Researcher: The target is phosphopantetheine adenylyltransferase from Eubacteriales: MKIGIYPGSFAPITKGHMDIILRASKLVDKLIIALLYNPAKTDMQFSVEDRLHMMHLATSDIGNVIVDSHSGLLVEYIQNKNIDLIIKGIRNSTDFEYEAQMAVINKKLHGNIETIFLLSSPEYTLLSSSVVRELIHFGGNIEEFVPKQIITTLHSLQKY

The starting design is a 63-residue minibinder: MSEKERIVQEIIRLQLEYLLAELAGDKEAAERAWREIEEALERLRGIDPELADFIEESMDDHM

Co-folded model of the target and the binder:
């Protein structure tokens, strides 16, 4: 059994994340989408609970996707689980150069973890959670950038 | 080596310091490394904001 992890802050989960999740879920037996957070960071627009809820809503139709959260280091999470692969999305060679070095570090710290890189589909190379958060802040339309399953939740969370 | 590349290498070194400090329970070293990472990210954002955003989100993965 191959278990993959796709770590992120998912603030919120976007169509860019879903592109990677759908493709990665076909490469592994189970895919954990793991919300990693630093409890010392208190100025997050979306609570851990709200982000997890939206991750569940977005992935409910994908049978081998598991939503989880961890307060701490990725290497600590992996150490306590039987995880074989880290999944990372990259847009270009510069992203790869950074992530390749981090993958070497993770392997030295964990020992047996491997990292698989998936290239972002072209339509999502400019999409990020920060773009979505900015659109929400200015009252812009987010429907083209987030999974349809979370749109109602995001509208109910808008507090300005 | 370009200025952008030097900053990225600095961030990677600092991330390793951060991870090692966290694993050792050395809270002061971890906080110091984190502050230096934030300063390096700000310098990178002045040169390549899309790369700085990517690295910042990737660091939230806390490899």
């Amino acid at each position: 059994m191959k278990i993959g992890i796709y770590p992120g802050s998912f603030a919120p989960i976007t169509k860019g994340h879903m592109d990677i999740i759908l493709r990665a879920s076909k490469l592994v037996d189970k895919l954990i989408i793991a919300l990693l957070y630093n409890p010392a960071k208190t100025d997050m627009q979306f609570s851990v609970e709200d982000r997890l809820h939206m991750m569940h809503l977005a992935t409910s139709d994908i049978g081998n996707v598991i939503v989880d959260s961890h307060s701490g280091l990725l290497v600590e999470y992996i150490q306590n689980k039987n995880i074989d692969l880290i999944i990372k999305g990259i847009r270009n060679s510069t992203d790869f150069e950074y992530e390749a070095q981090m993958a070497v570090i993770n392997k030295k710290l964990h020992g047996n973890i491997e990292t698989i890189f998936l290239l972002s589909s072209p339509e999502y190379t400019l999409l990020s959670s920060s773009v979505v958060r900015e659109l929400i802040h200015f009252g812009g339309n987010i429907e083209e950038f987030v999974p349809k399953q979370i749109i109602t939740t995001l509208h109910s969370l808008q507090k300005y | 080596m370009s200025e952008k590349e030097r900053i990225v290498q600095e961030i990677i070194r600092l991330q390793l310091e951060y991870l090692l400090a966290e694993l050792a329970g050395d809270k002061e070293a971890a906080e110091r490394a984190w502050r230096e990472i934030e300063e390096a990210l700000e310098r990178l954002r002045g040169i390549d904001p899309e790369l700085a955003d990517f690295i910042e989100e990737s660091m939230d993965d806390h490899m």

How does it sit?

Modeller: Mainly on two helices. Helix 1 lies across target Leu73, Tyr98, Met102, Ile105 and Leu109. Helix 3 also meets Tyr98 and reaches the target's charged Lys41, Lys88 and Glu99. Every structure and binding outcome here is a computed prediction, not a measurement.

Researcher: Binder Gln9, in helix 1, hydrogen-bonds to target Gln101. Is predicted binding stronger or weaker with Q9H?

Modeller: Weaker. Histidine only grazes Gln101, and binder Glu5 now sits near the like-charged target Glu97. Either could contribute, though neither is established as the cause.

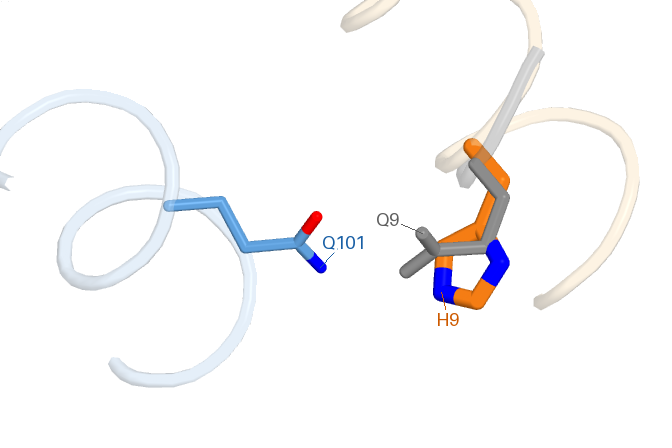
Q9H beside target Gln101, with the old side chain gray, the new one orange and target residues blue. Here and below, any dashes link polar atoms that lie close in one sampled model; the text follows the consensus of the predictions, so the two can differ.

Researcher: Q9Y+I55V+M59L+D60F also reaches helix 3, where binder Ile55 rests on target Tyr98, Met59 brushes it, and Asp60 touches target Ser9 and pairs with Lys41. Does the set disrupt modelled association?

Modeller: Yes, severely. No reliable bound arrangement emerges. Losing the salt bridge may matter, but the four edits cannot be separated.

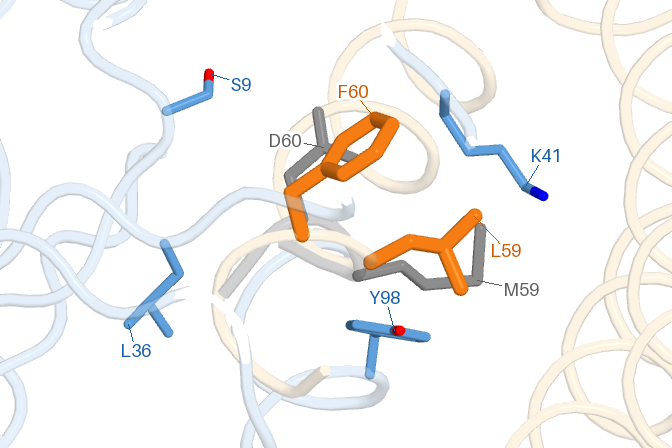
D60F and M59L with target Ser9, Leu36, Lys41 and Tyr98.

Researcher: In helix 1, Val8 skims target Tyr98, and Leu19 lies against target Leu73 and Leu109. Is V8E+L19F expected to hurt the interaction?

Modeller: Yes, it likely hurts. Glu8 settles against Tyr98 and Phe19 adds target Met102 and Ile105, but binder Asp61 loses its hydrogen bond to the target's Gly8 backbone. Extra contact need not mean a better fit.

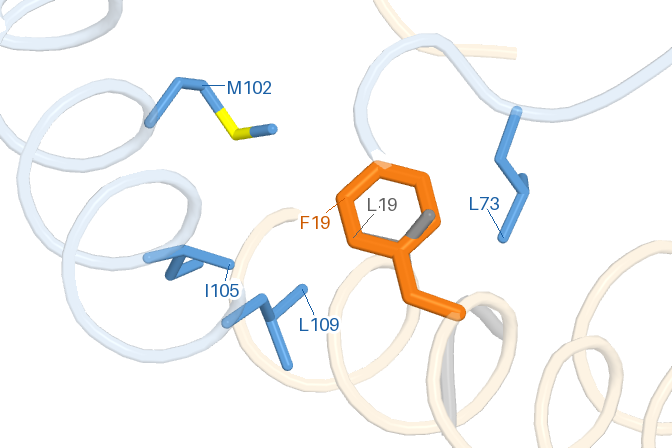
L19F among target Leu73, Met102, Ile105 and Leu109.

Researcher: Q9V+L51V replaces the partner of target Gln101 and shortens a helix 3 leucine touching target Thr94. Stronger or weaker in the prediction?

Modeller: Much weaker. Val51 still meets Thr94, but Val9 has no lasting contact, and binder Asp61 again loses its bond to target Gly8. Valine's low helix preference might cost something at either position.

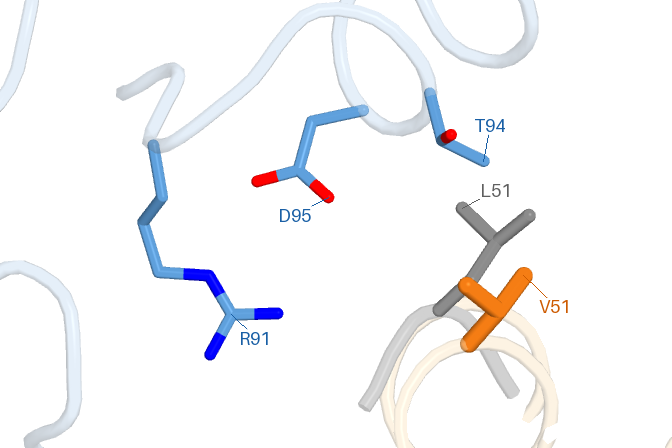
L51V beside target Arg91, Thr94 and Asp95.

Researcher: Does Q9S+I55F, altering the contacts with target Gln101 and Tyr98, disrupt predicted association?

Modeller: Yes, badly, and the binder has no convincing placement. Serine may be too short or phenylalanine too bulky; the pair doesn't distinguish these.

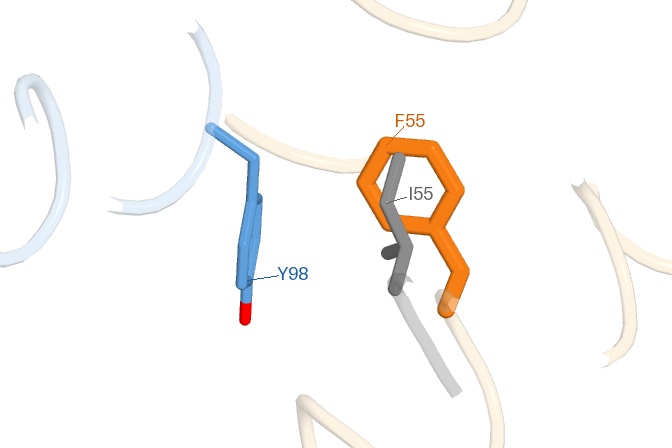
I55F with target Tyr98.

Researcher: In helix 3, Glu57 brushes target Ser128 through Ser130, and His62 makes a backbone-to-backbone hydrogen bond with target Leu74. Is E57T+H62I likely to hurt?

Modeller: Yes, predicted binding falls. Thr57 makes no consistent contact, and Ile62 only skims its surroundings, without the Leu74 bond. A side chain can apparently influence whether the backbone is positioned to bond, although either edit could be responsible.

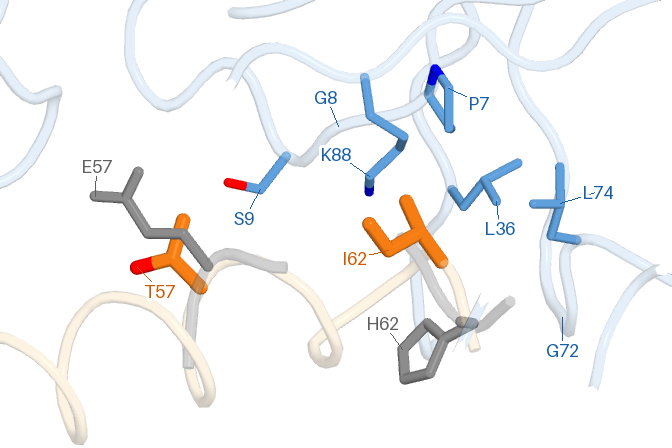
H62I and E57T with target residues including Pro7, Leu36, Leu74 and Lys88.

Researcher: In helix 1, Ile12 sits against target Tyr98 and Gln101, and Leu16 against target Ile105. Is modelled binding stronger or weaker with I12V+L16Y?

Modeller: Stronger, so this design replaces the start as the baseline. Val12 keeps both partners, Tyr16 extends to target Leu109, and binder Val8 closes onto Tyr98. Broader hydrophobic coverage may explain the pair's gain. It comes despite binder Gln9 losing its hydrogen bond and Glu5 approaching target Glu97, so neither shift is decisive alone.

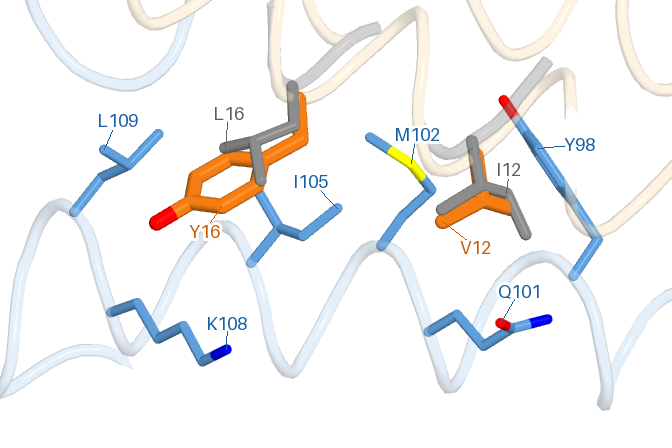
I12V and L16Y with target Tyr98, Gln101, Met102, Ile105, Lys108 and Leu109.

Researcher: On that baseline, does I55F alone, replacing the isoleucine against target Tyr98, disrupt computed association?

Modeller: Yes, severely, leaving no dependable pose. This time the edit is isolated, and I infer that the space beside Tyr98 cannot accommodate a larger, rigid ring.

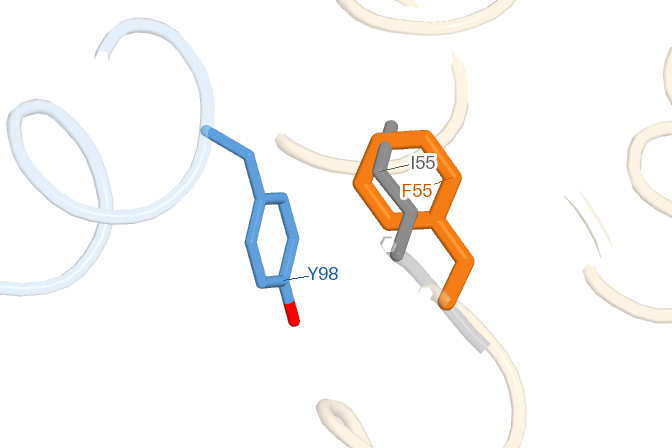
The single edit I55F with target Tyr98.

Researcher: L19F+I55Y+D60E+D61F changes the residues on target Leu73, Leu109 and Tyr98, plus the aspartates paired with target Lys41 and Lys88. Would you expect harm?

Modeller: Yes, a great deal: no trustworthy complex is predicted. Another ring at binder position 55 fits the crowding idea, but removing Asp61's charge is also suspect.

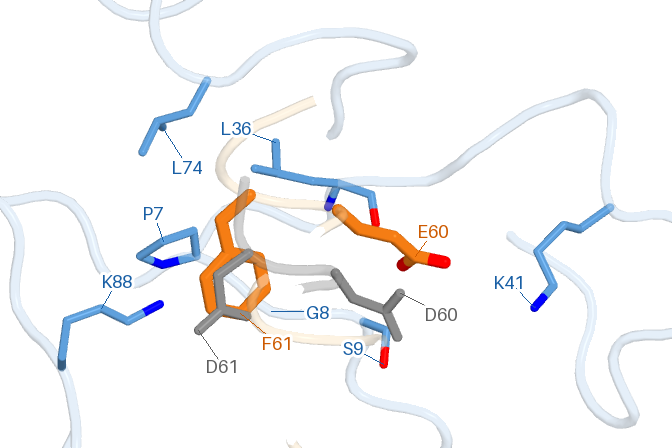
D61F and D60E with target residues including Pro7, Ser9, Lys41 and Lys88.

Researcher: L19M+L51V+I55R+D60N alters the packing against target Leu73, Leu109, Thr94 and Tyr98, and neutralizes the partner of Lys41. Which way does predicted binding go?

Modeller: Far weaker, again without a settled placement. A long, charged arginine in a hydrophobic spot and a missing acid are both plausible causes.

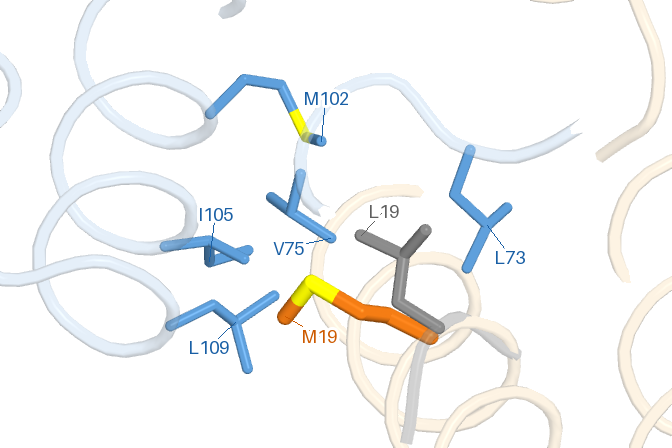
L19M, laid onto the earlier design's pose, with target Leu73, Val75, Met102, Ile105 and Leu109.

Researcher: Binder Leu23, in helix 1, covers target Leu73, Val75 and Leu109, while Glu50, in helix 3, grazes target Arg91 and Leu126. Does L23E+E50K disrupt modelled association?

Modeller: Yes. Glu23 retains only a faint touch on Leu109, and Lys50 finds no stable partner. A carboxylate probably suits that greasy patch poorly, and lysine may be unwelcome near Arg91.

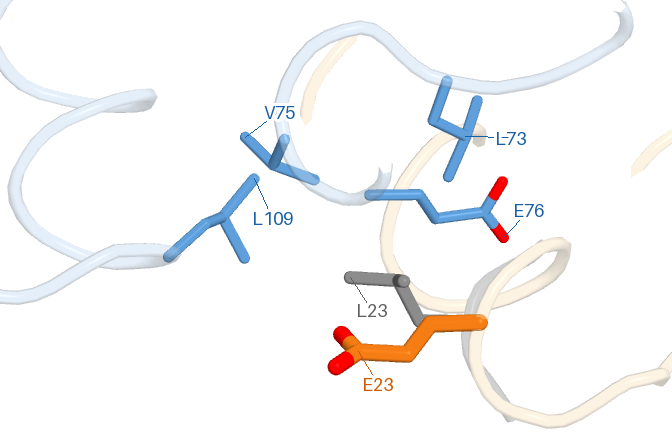
L23E with target Leu73, Val75, Glu76 and Leu109.

Researcher: Gln15, in helix 1, hydrogen-bonds to target Tyr98 and lies against both it and Met102. Is Q15M likely to hurt?

Modeller: No, predicted binding stays about the same, and the edit isn't kept. Met15 contacts only Met102. Perhaps a more hydrophobic contact offsets the lost bond.

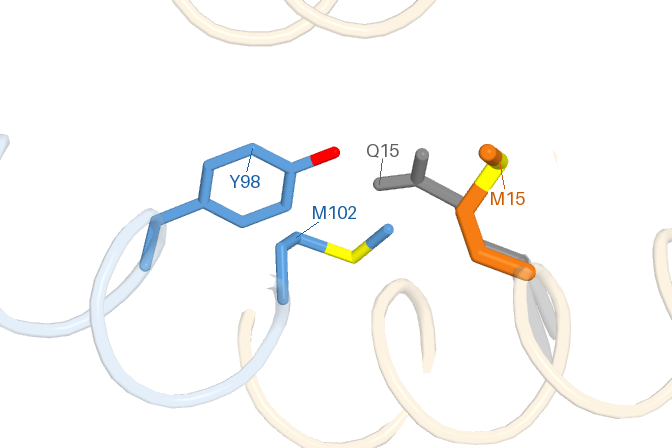
Q15M with target Tyr98 and Met102.

Researcher: Ser58, in helix 3, hydrogen-bonds to target Lys88 and Glu99. Is S58Q predicted to bind more strongly or more weakly?

Modeller: More weakly. Glutamine keeps only the Lys88 bond, and binder Asp60 comes off target Ser9. Serine's short hydroxyl side chain seems better sized to bridge the two charges.

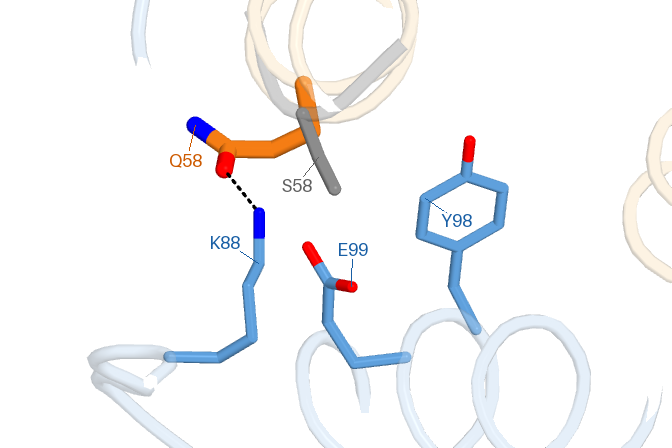
S58Q with target Lys88, Tyr98 and Glu99.

Researcher: Binder Val12 meets target Tyr98 and Gln101, and the terminal Met63 skims target Asn38, Gly72 and Leu73. Does V12H+M63G disrupt predicted association?

Modeller: Yes, greatly. His12 adds target Met102 and Gly63 stays marginal, but binder Val8 and Gln15 lose their packing against Tyr98. Histidine may displace its neighbors, though glycine could also loosen the binder's end.

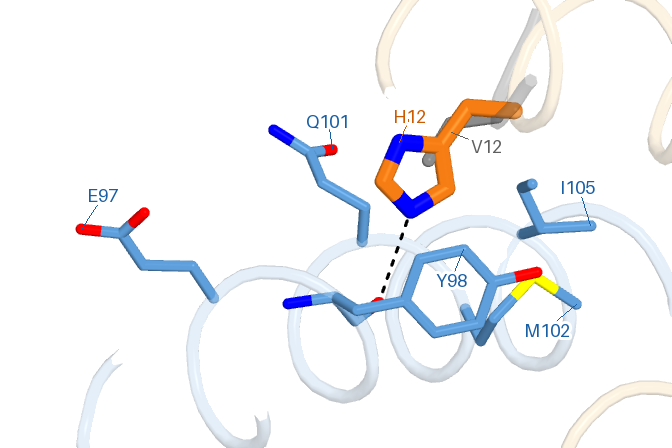
V12H with target Glu97, Tyr98, Gln101, Met102 and Ile105.

Researcher: Would E50M likely hurt, given that the glutamate hardly reaches target Arg91 and Leu126?

Modeller: No, the computed interaction is about unchanged, and the baseline stands. Methionine touches the same pair just as lightly, so there is probably little to gain or lose.

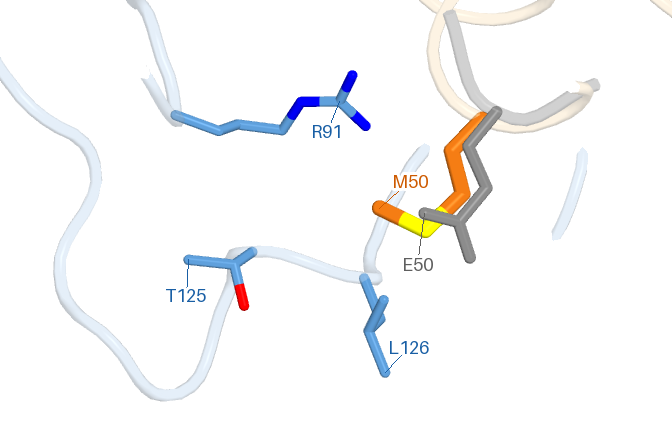
E50M near target Arg91, Thr125 and Leu126.

Researcher: In this baseline, binder Glu57 hydrogen-bonds to target Ser130. Is expected binding stronger or weaker with E57F?

Modeller: Weaker. Phenylalanine leans on target Ser130 and Arg133 but cannot make that bond, which seems a poor trade on a polar surface.

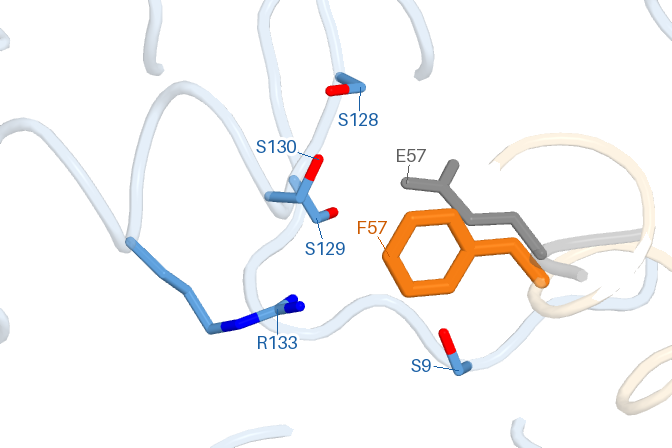
E57F with target Ser9, Ser128, Ser129, Ser130 and Arg133.

Researcher: Binder Leu51 rests on target Thr94. Does L51Y disrupt modelled association?

Modeller: No, it is essentially unaffected, and leucine stays. Tyrosine adds a hydrogen bond to the Thr94 backbone, but other contacts slip, including binder Ser58's bond to target Lys88. The gains and losses may cancel.

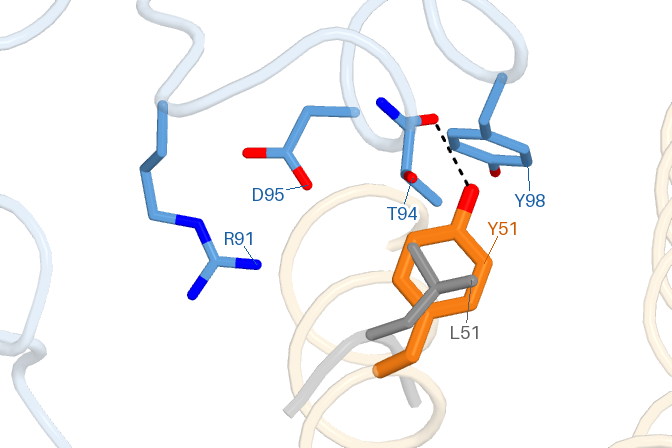
L51Y with target Arg91, Thr94, Asp95 and Tyr98.

Researcher: Besides its backbone bond with target Leu74, binder His62 now touches target Met102 and hydrogen-bonds to Asn106. Is H62Y likely to hurt?

Modeller: No, it is predicted to help, and it joins the baseline. Tyr62 keeps the backbone bond, nestles among target Leu74, Lys88, Met102 and Asn106, and hydrogen-bonds to target Glu99 instead of Asn106. The larger ring probably fills this pocket better while bringing a hydroxyl to the acid.

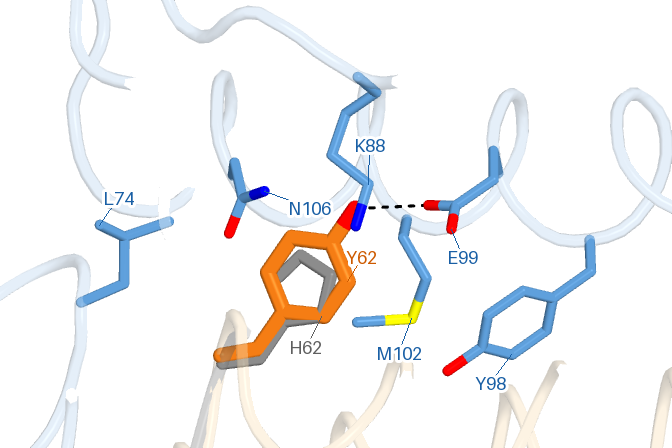
H62Y among target Leu74, Lys88, Tyr98, Glu99, Met102 and Asn106.

Researcher: Binder Gln15 still contacts target Tyr98 and Met102, Glu50 brushes target Arg91, and Leu51 meets target Thr94. Phe54, in helix 3, lies on target Arg91, Asp95 and Glu99. Is predicted binding stronger or weaker with Q15I+E50D+L51N+F54Y?

Modeller: Stronger, and all four edits are kept. Ile15 retains both partners without the hydrogen bond, Asp50 forms a salt bridge with Arg91, and Asn51 stays on Thr94. Tyr54 preserves the ring's contacts and adds hydrogen bonds to target Glu99 and the Gly89 backbone. The new polar links plausibly help, but no single edit can take the credit.

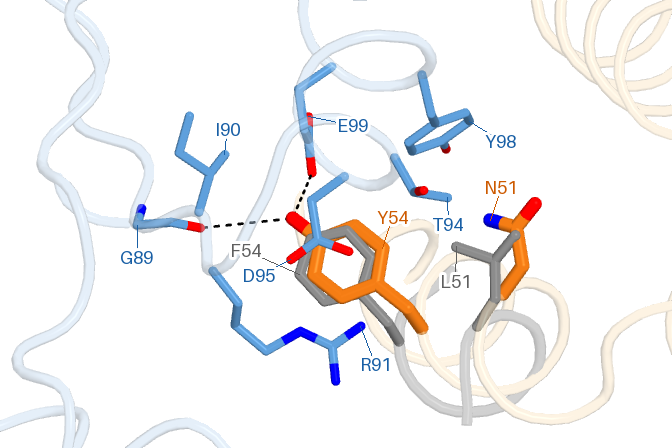
F54Y and L51N with target residues including Gly89, Arg91, Thr94, Asp95 and Glu99.

Researcher: Which design is best overall?

Modeller: That one, carrying I12V+Q15I+L16Y+E50D+L51N+F54Y+H62Y. Its interface is modelled with confidence, and its predicted binding is far better than the starting design's. Its sequence is: MSEKERIVQEIVRLIYEYLLAELAGDKEAAERAWREIEEALERLRGIDPDNADYIEESMDDYM

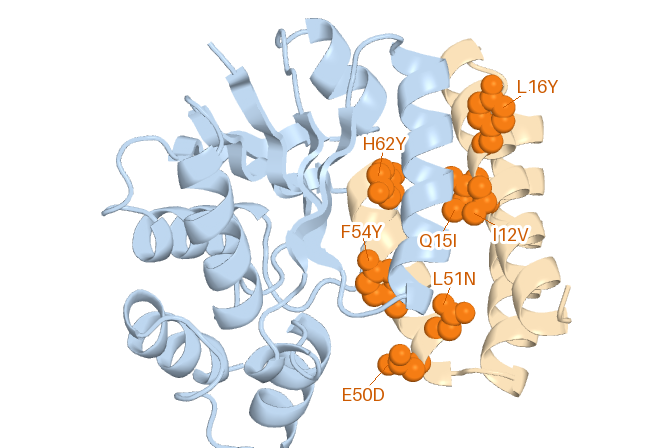
The whole final complex, with the target pale blue, the binder pale orange and side chains that differ from the start as orange spheres.

Researcher: What does this target want from a binder?

Modeller: The predictions favor a hydrophobic helix 1 face over target Leu73, Tyr98, Met102, Ile105 and Leu109. On the binder, that means a small Val12 together with a large Tyr16, and leucines at 19 and 23. Position 15 tolerates a nonpolar side chain.

In helix 3, they favor compact Ile55 against target Tyr98, and tyrosines at 54 and 62 that both pack and hydrogen-bond to target Glu99, with the evidence clearest at 62. Binder Ser58 bridges target Lys88 and Glu99, while aspartates at 50, 60 and 61 meet target Arg91, Lys41 and Lys88, respectively.

Single edits argue against phenylalanine at binder positions 55 or 57, glutamine at 58 and histidine at 9. Combined edits warn, less certainly, against charge at 23, histidine at 12 and removing the acids at 60 and 61. Added bulk is favored where it seems to fill available space and leaves the neighboring packing intact.